Q: The target is a BFN domain-containing protein from the Asgard group, possibly just one domain of it.

Target sequence: MKPLLDYDFEVGPVVIDKEGATSAIILHLTPGEPVVFPAEFVADIGEKAGLVVMHHKDRVVKIFPVANEDIYLLRIEISDLSRNFLKQLNFAFNDAKLSDIIFTTGVCLRGERCYYECYFIPDQLVVTLNELEDSLKKIPGVSRVVLKKVS

Starting minibinder: MKEYDIKDKLPPDYSAEVEDEEEDEENDFFIAELLVKDKDGKVKGKIIFFAKGDQETFFPEDIEE

The predicted pose of the binder on its target:
């Protein structure tokens, strides 16, 4: 039990009005210190774990509730984004049975490359992760593939 | 008719107009190319949209002011 200060500021539970479309609070963010969400927010999530994604361009943190923590990031750097590229990407996903996707994002940098990022759970794959990576590298327009486990 | 949630990705008074769409239910994809126009109707850029399953991905370009 930690000792209390002379001016003990205990913030009790926030009562959240669920009649609206959203609920909001202000949390203070201090680097290196935990961020603690109200118990009511966590209870509404309904899972014991979440994939936390920092969307750097927007400076937004997203939390995706997950029941399975075996999650991988696939990032494809694209030098020639086209409809035909996206169709080939889609066929590669279908061939590998990559279907348990949590979150995707895309961006194109002016005068530079596009990328596609996909956070997924590999349980339904019918190929190895190495075979998936190799097949994606063969798609015309791919300049780099990164495949790594989220930790 | 597909409705695209893109208003918050455009500068004020800009619009997006569908130039081309391709859907393939058998292979589970939908792809659209959207022209971005300024308030005067001048083309300022293009956005590519890719949907597979319940995932929707935009590939926004930097849009000229």
């Amino acid at each position: 039990m930690k000792p209390l200060l002379d001016y003990d500021f205990e913030v009790g539970p926030v009562v959240i009005d669920k009649e609206g479309a959203t609920s909001a609070i202000i949390l203070h963010l201090t680097p290196g210190e935990p961020v603690v969400f109200p118990a009511e927010f966590v209870a509404d999530i309904g899972e014991k774990a979440g994939l936390v994604v920092m969307h750097h361009k927007d400076r937004v943190v997203k939390i995706f509730p997950v029941a399975n923590e075996d999650i991988y990031l696939l990032r494809i750097e694209i030098s020639d984004l086209s409809r035909n590229f996206l169709k080939q990407l889609n066929f590669a996903f279908n061939d590998a049975k990559l279907s348990d996707i949590i979150f995707t994002t895309g961006v194109c940098l002016r005068g530079e490359r596009c990328y596609y990022e996909c956070y997924f759970i590999p349980d339904q794959l019918v190929v190895t992760l190495n075979e998936l990576e190799d097949s994606l590298k063969k798609i015309p327009g791919v300049s780099r593939v990164v495949l790594k486990k989220v930790s | 008719m597909k409705e695209y949630d893109i208003k918050d990705k455009l500068p004020p008074d800009y619009s997006a107009e569908v130039e081309d769409e391709e859907e393939d239910e058998e292979n589970d994809f939908f792809i659209a190319e959207l022209l971005v126009k300024d308030k005067d109707g001048k083309v300022k850029g293009k956005i590519i949209f890719f949907a597979k399953g319940d995932q929707e991905t935009f590939f926004p370009e930097d849009i000229e002011e």

How does the binder sit?

A: Its four strands lie against a target helix, running through R83 to N94, and the target strand bearing T104 to C108. Binder D20, E22 and E33 form salt bridges with the helix, while binder F50 and F59 rest on target L86 and Y116. All structures and outcomes here are computed, and none has been measured in an experiment.

Q: What does the first trial, D28N+F29Y+K52R+E61I, do?

A: It is predicted to improve binding greatly and becomes the current lead. On strand 2, Y29 keeps target K87 and N90 and adds F91, while N28 remains peripheral. On strand 3, R52 hydrogen-bonds to target N90 and N94, as lysine did. On strand 4, glutamate hardly reached target C108, but nonpolar I61 nestles against it and G111. Closer packing may help, though no swap can take sole credit.

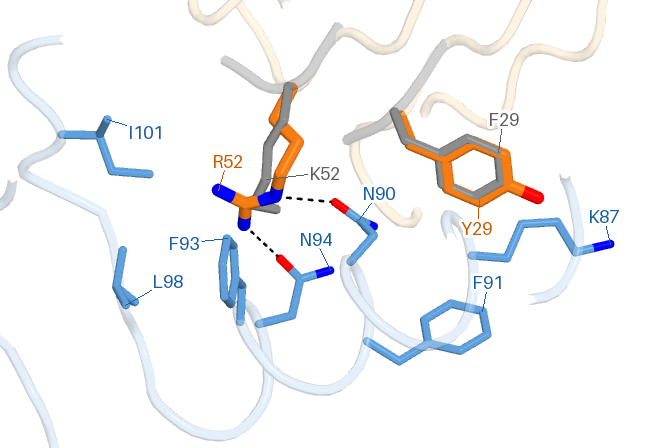
K52R and F29Y near target K87, N90, F91 and N94, with old side chains gray, new ones orange and target residues blue. In every panel, a dashed line is a polar contact in that particular model; the text counts only contacts that most of the models share.

Q: What about N27W+F50Y+R52L+F59D?

A: This scores far below the current lead, with no reliable placement of the binder. The swaps alter N27, a loop residue bonded to target N90 and N94, remove R52's polar tip, and put a hydroxyl and a charge at nonpolar contacts. Any of these could be responsible.

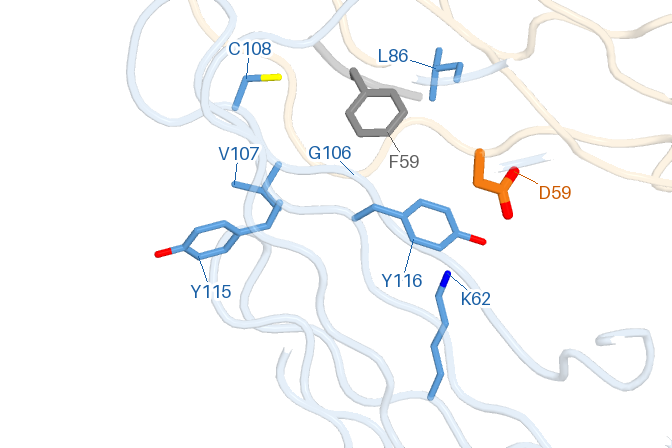
F59D laid onto the earlier design's pose, near target L86, C108 and Y116.

Q: And L34F?

A: Predicted binding is essentially unchanged, so L34 stays. Neither side chain at this strand 2 position keeps steady contact with the target, which probably explains the indifference.

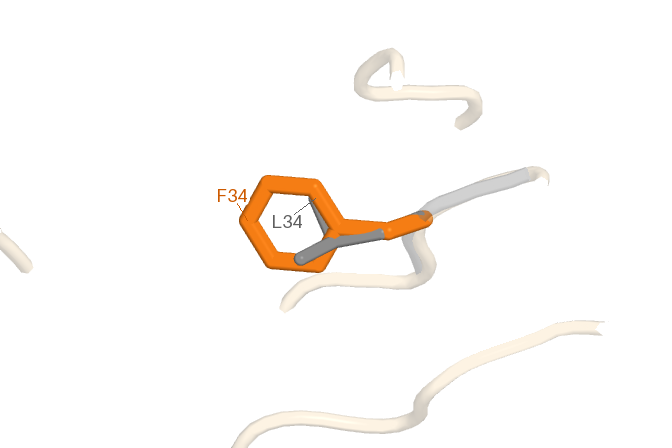
L34F, with no target residue close enough to draw.

Q: How does R52K fare?

A: It comes out level in the prediction, and R52 stays. Both long, basic side chains hydrogen-bond to target N90 and N94 and lie against F93. The first trial's gain therefore probably came from its other swaps.

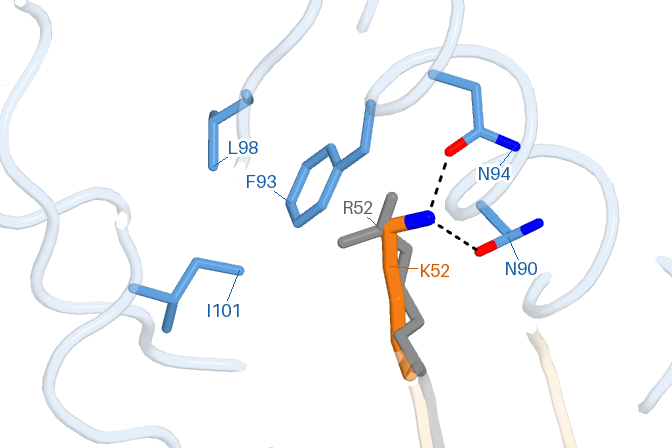
R52K beside target N90, F93 and N94.

Q: What happens with Y29F+Q55D+P60E+I61M?

A: The set is predicted to weaken binding. F29 gives up target F91, and M61 keeps C108 but loses G111. Also on strand 4, the shorter D55 drops glutamine's hydrogen bond to the backbone of target S99, while E60 gains a salt bridge with target K57. The losses seem to outweigh that gain.

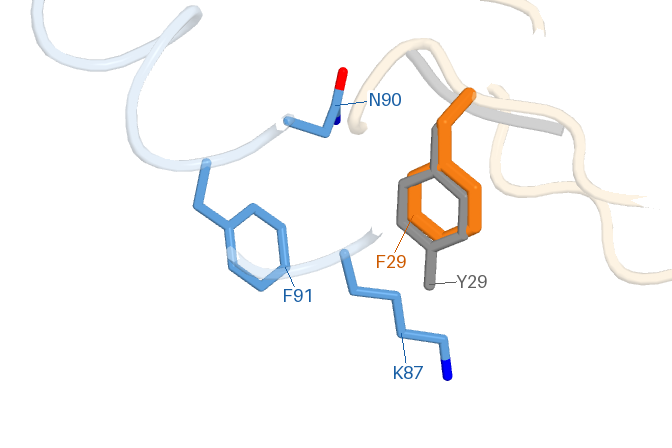
Y29F near target K87, N90 and F91.

Q: And N27D+I31T+R52F+F58I?

A: It comes out behind in the prediction. D27 loses the loop's backbone hydrogen bonds to target N90 and N94, and F52 lies against both asparagines but has no polar group to bond with them. On strand 2, the smaller T31 no longer reaches target K87, while position 58 stays marginal. Lost hydrogen bonding is one plausible cause.

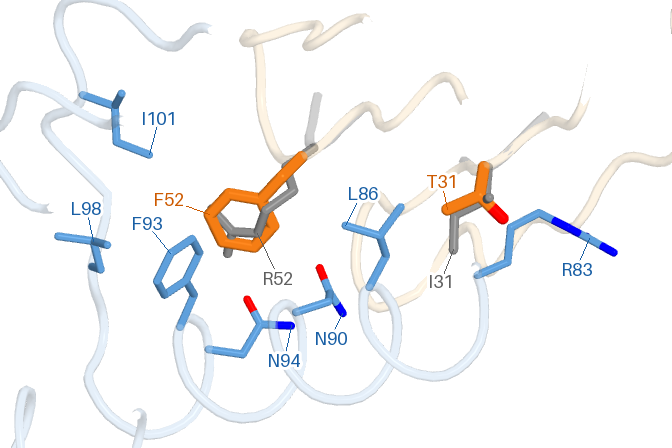
R52F and I31T near target R83, L86, N90 and N94.

Q: What does Y29L+F50V+R52F+F59D do?

A: It is predicted to impair binding severely, and the binder shifts. L29 loses target F91, and V50 keeps only L86, with F52 now touching Y116 in its place. D59 leaves the nonpolar patch around target L81, L86 and Y116 and forms a salt bridge with target K62. Stripping the central rings probably undoes the original fit.

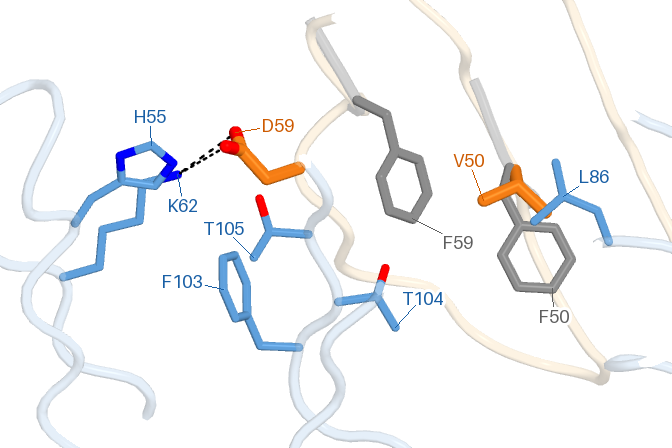
F59D and F50V near target K62, L86 and F103, with the old binder laid onto the new pose.

Q: How about N27D+Y29H+R52Y+F59I?

A: The variant falls far behind in the prediction. D27 again loses the loop's hydrogen bonds. H29 bonds to target N90 but lets go of K87 and F91, and Y52 trades the asparagines for the backbone of target F93 and L98. I59, though nonpolar, misses target L86, C108 and Y116. The blame cannot be apportioned among them.

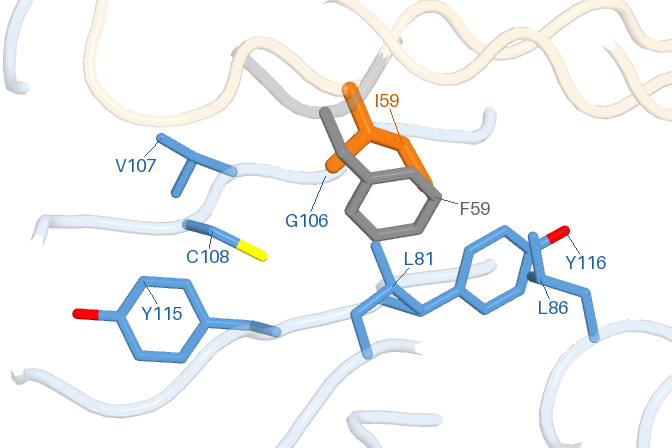
F59I near target L81, L86, G106 and Y116.

Q: What about F50L alone?

A: Binding is predicted to weaken sharply. On strand 3, phenylalanine spans target L86, N90 and Y116, whereas leucine reaches only L86. Binder N27 also loses its bond to N90. Being hydrophobic is apparently not enough here, and the ring's reach seems to matter.

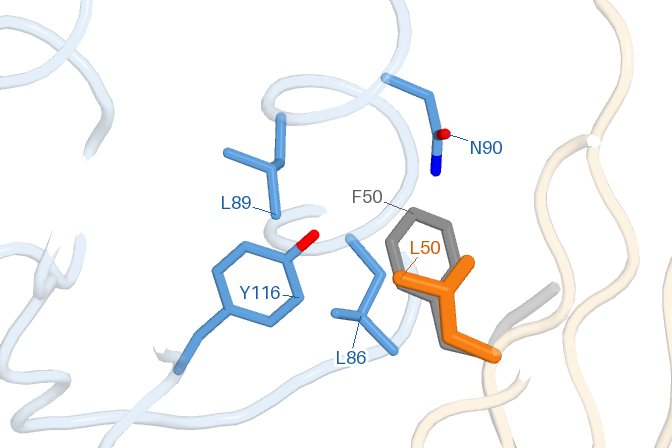
F50L among target L86, L89, N90 and Y116.

Q: And F58T?

A: It scores about even with the current lead, which keeps F58. Either residue merely grazes target G106. Neighbors in a strand point in opposite directions, so this side chain probably faces away from the surface that binder F59 covers.

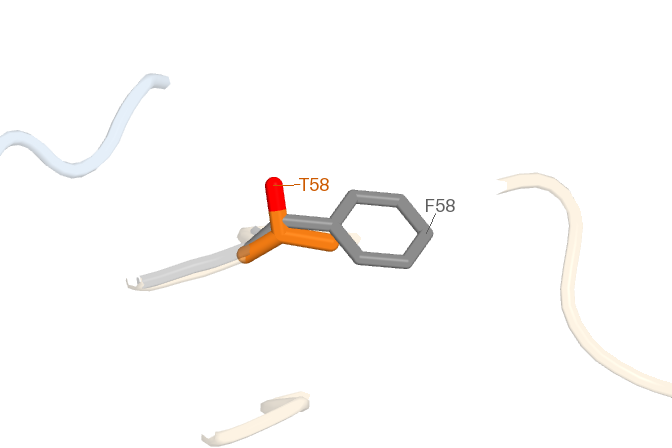
F58T, with no target residue near enough to draw.

Q: How does Y29F+F50L+R52W+E56D do?

A: It scores far below the current lead. F29 loses target F91, L50 hardly meets L86, and W52 covers L89, N90 and F93 without the old hydrogen bonds. On strand 4, D56 loses a backbone bond to target T104. F50L was costly alone, so it may account for much of this.

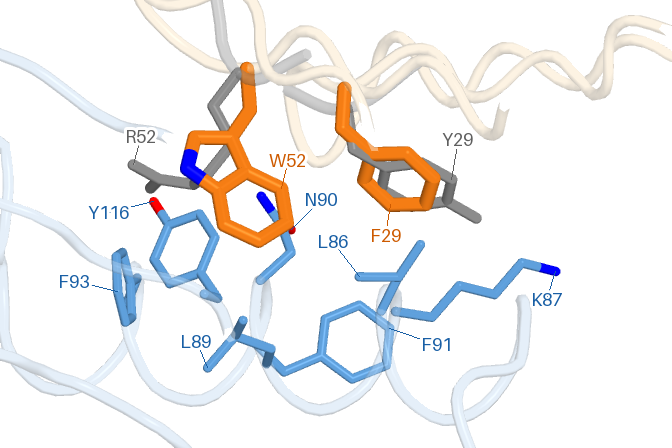
R52W and Y29F near target K87, N90, F91 and F93.

Q: What does E22R do?

A: This swap is predicted to impair binding heavily. On strand 1, glutamate forms salt bridges with target R83 and K87. Arginine puts a positive charge beside those same positive residues, so attraction presumably turns into repulsion.

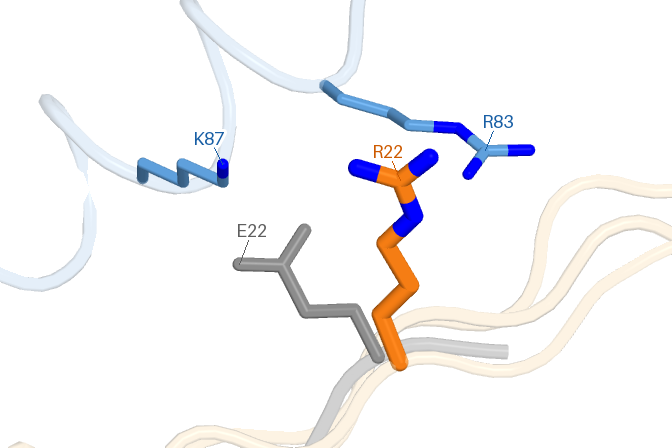
E22R beside target R83 and K87.

Q: And F59T?

A: It comes out far behind in the prediction. The phenylalanine on strand 4 covers target L81, L86, G106, C108, C114 and Y116, while small, polar threonine only brushes G106. That likely leaves a largely hydrophobic patch unfilled.

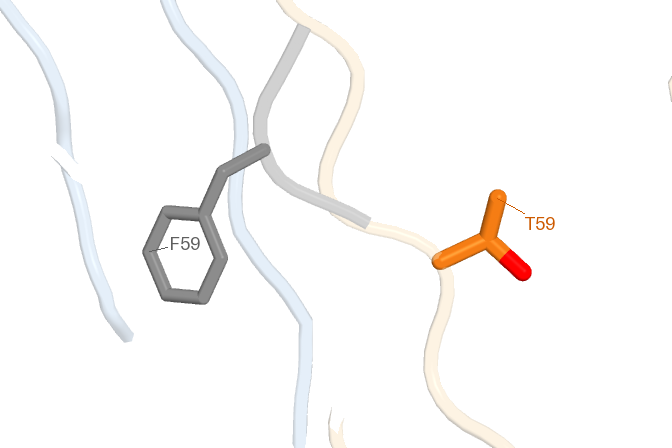
F59T with the old binder laid onto the new pose and no target residue close enough to draw.

Q: What happens with E22Y+Y29E+F58T+F59W?

A: It scores far below the current lead, and the model finds no dependable pose. Y22 removes the charge that paired with target R83 and K87, E29 removes a ring from the target helix, and W59 may be too bulky. F58T made little difference alone, so suspicion falls on the others.

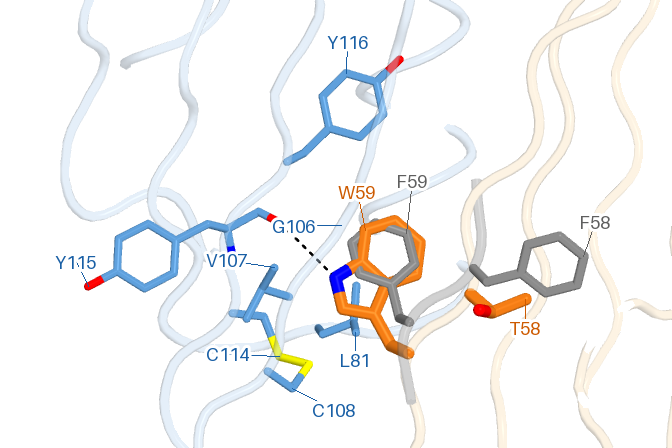
F59W and F58T near target L81, G106, C108 and Y116.

Q: How about I31L?

A: It is predicted to strengthen binding and becomes the current lead. Both isomers lie against target R83, L86 and K87, so the contacts do not readily explain the gain. Leucine branches farther from the backbone and may fit the helix better. Binder E33 gains a salt bridge with R83, but that also appears in losing variants.

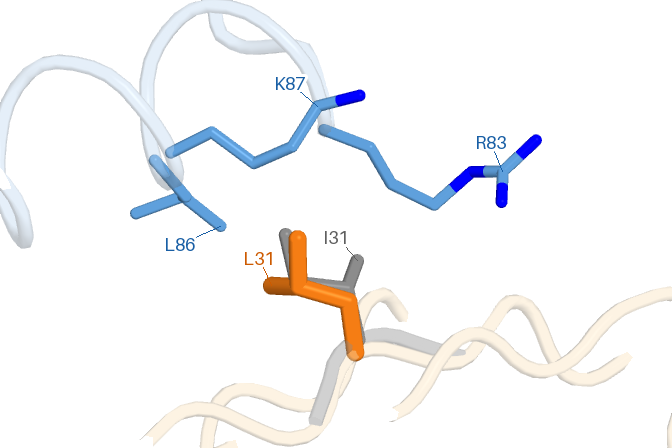
I31L against target R83, L86 and K87.

Q: And K46R+F59Y+P60R+I61V?

A: Predicted binding weakens greatly, and the binder moves. On strand 3, R46 loses lysine's salt bridge with target E112. Y59 keeps most of phenylalanine's partners but not target C108, and V61 leaves C108, G111 and E112 for L81. R60 gains a backbone bond with C108, which apparently cannot make up for the disturbed packing.

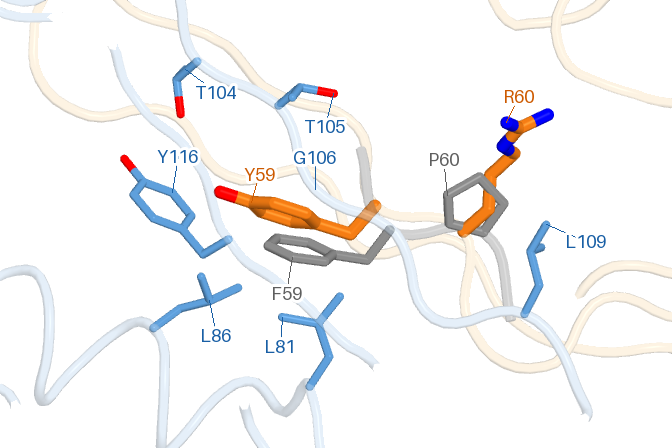
F59Y and P60R near target L81, L86, G106 and Y116.

Q: Which design is best overall?

A: The one carrying D28N+F29Y+I31L+K52R+E61I, which scores far above the start and has a confidently predicted interface.

Final sequence: MKEYDIKDKLPPDYSAEVEDEEEDEENNYFLAELLVKDKDGKVKGKIIFFARGDQETFFPIDIEE

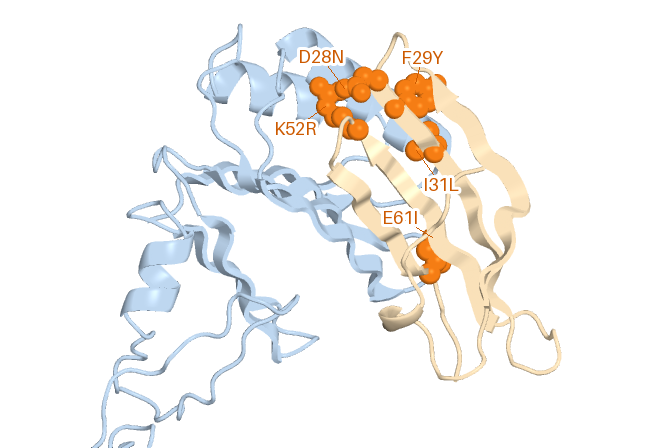
The whole final complex, with the target pale blue, the binder pale orange and side chains that differ from the start as orange spheres.

Q: What does this target want from a binder?

A: The predictions favor phenylalanine at binder positions 50 and 59, covering the patch around target L86 and Y116, and an acidic residue at 22, facing target R83 and K87. Single swaps support all three. Beside them, leucine is preferred to isoleucine at 31.

Lysine and arginine serve equally at 52, bonding to target N90 and N94. Binder N27 by those asparagines, Y29 against target F91 and I61 against target C108 and G111 also look useful, though they changed only in combinations. Binder positions 34 and 58 appear tolerant.

The predictions argue against a positive charge at 22 and smaller side chains at 50 or 59. Even tyrosine or tryptophan at 59 appeared only in designs that fell far behind.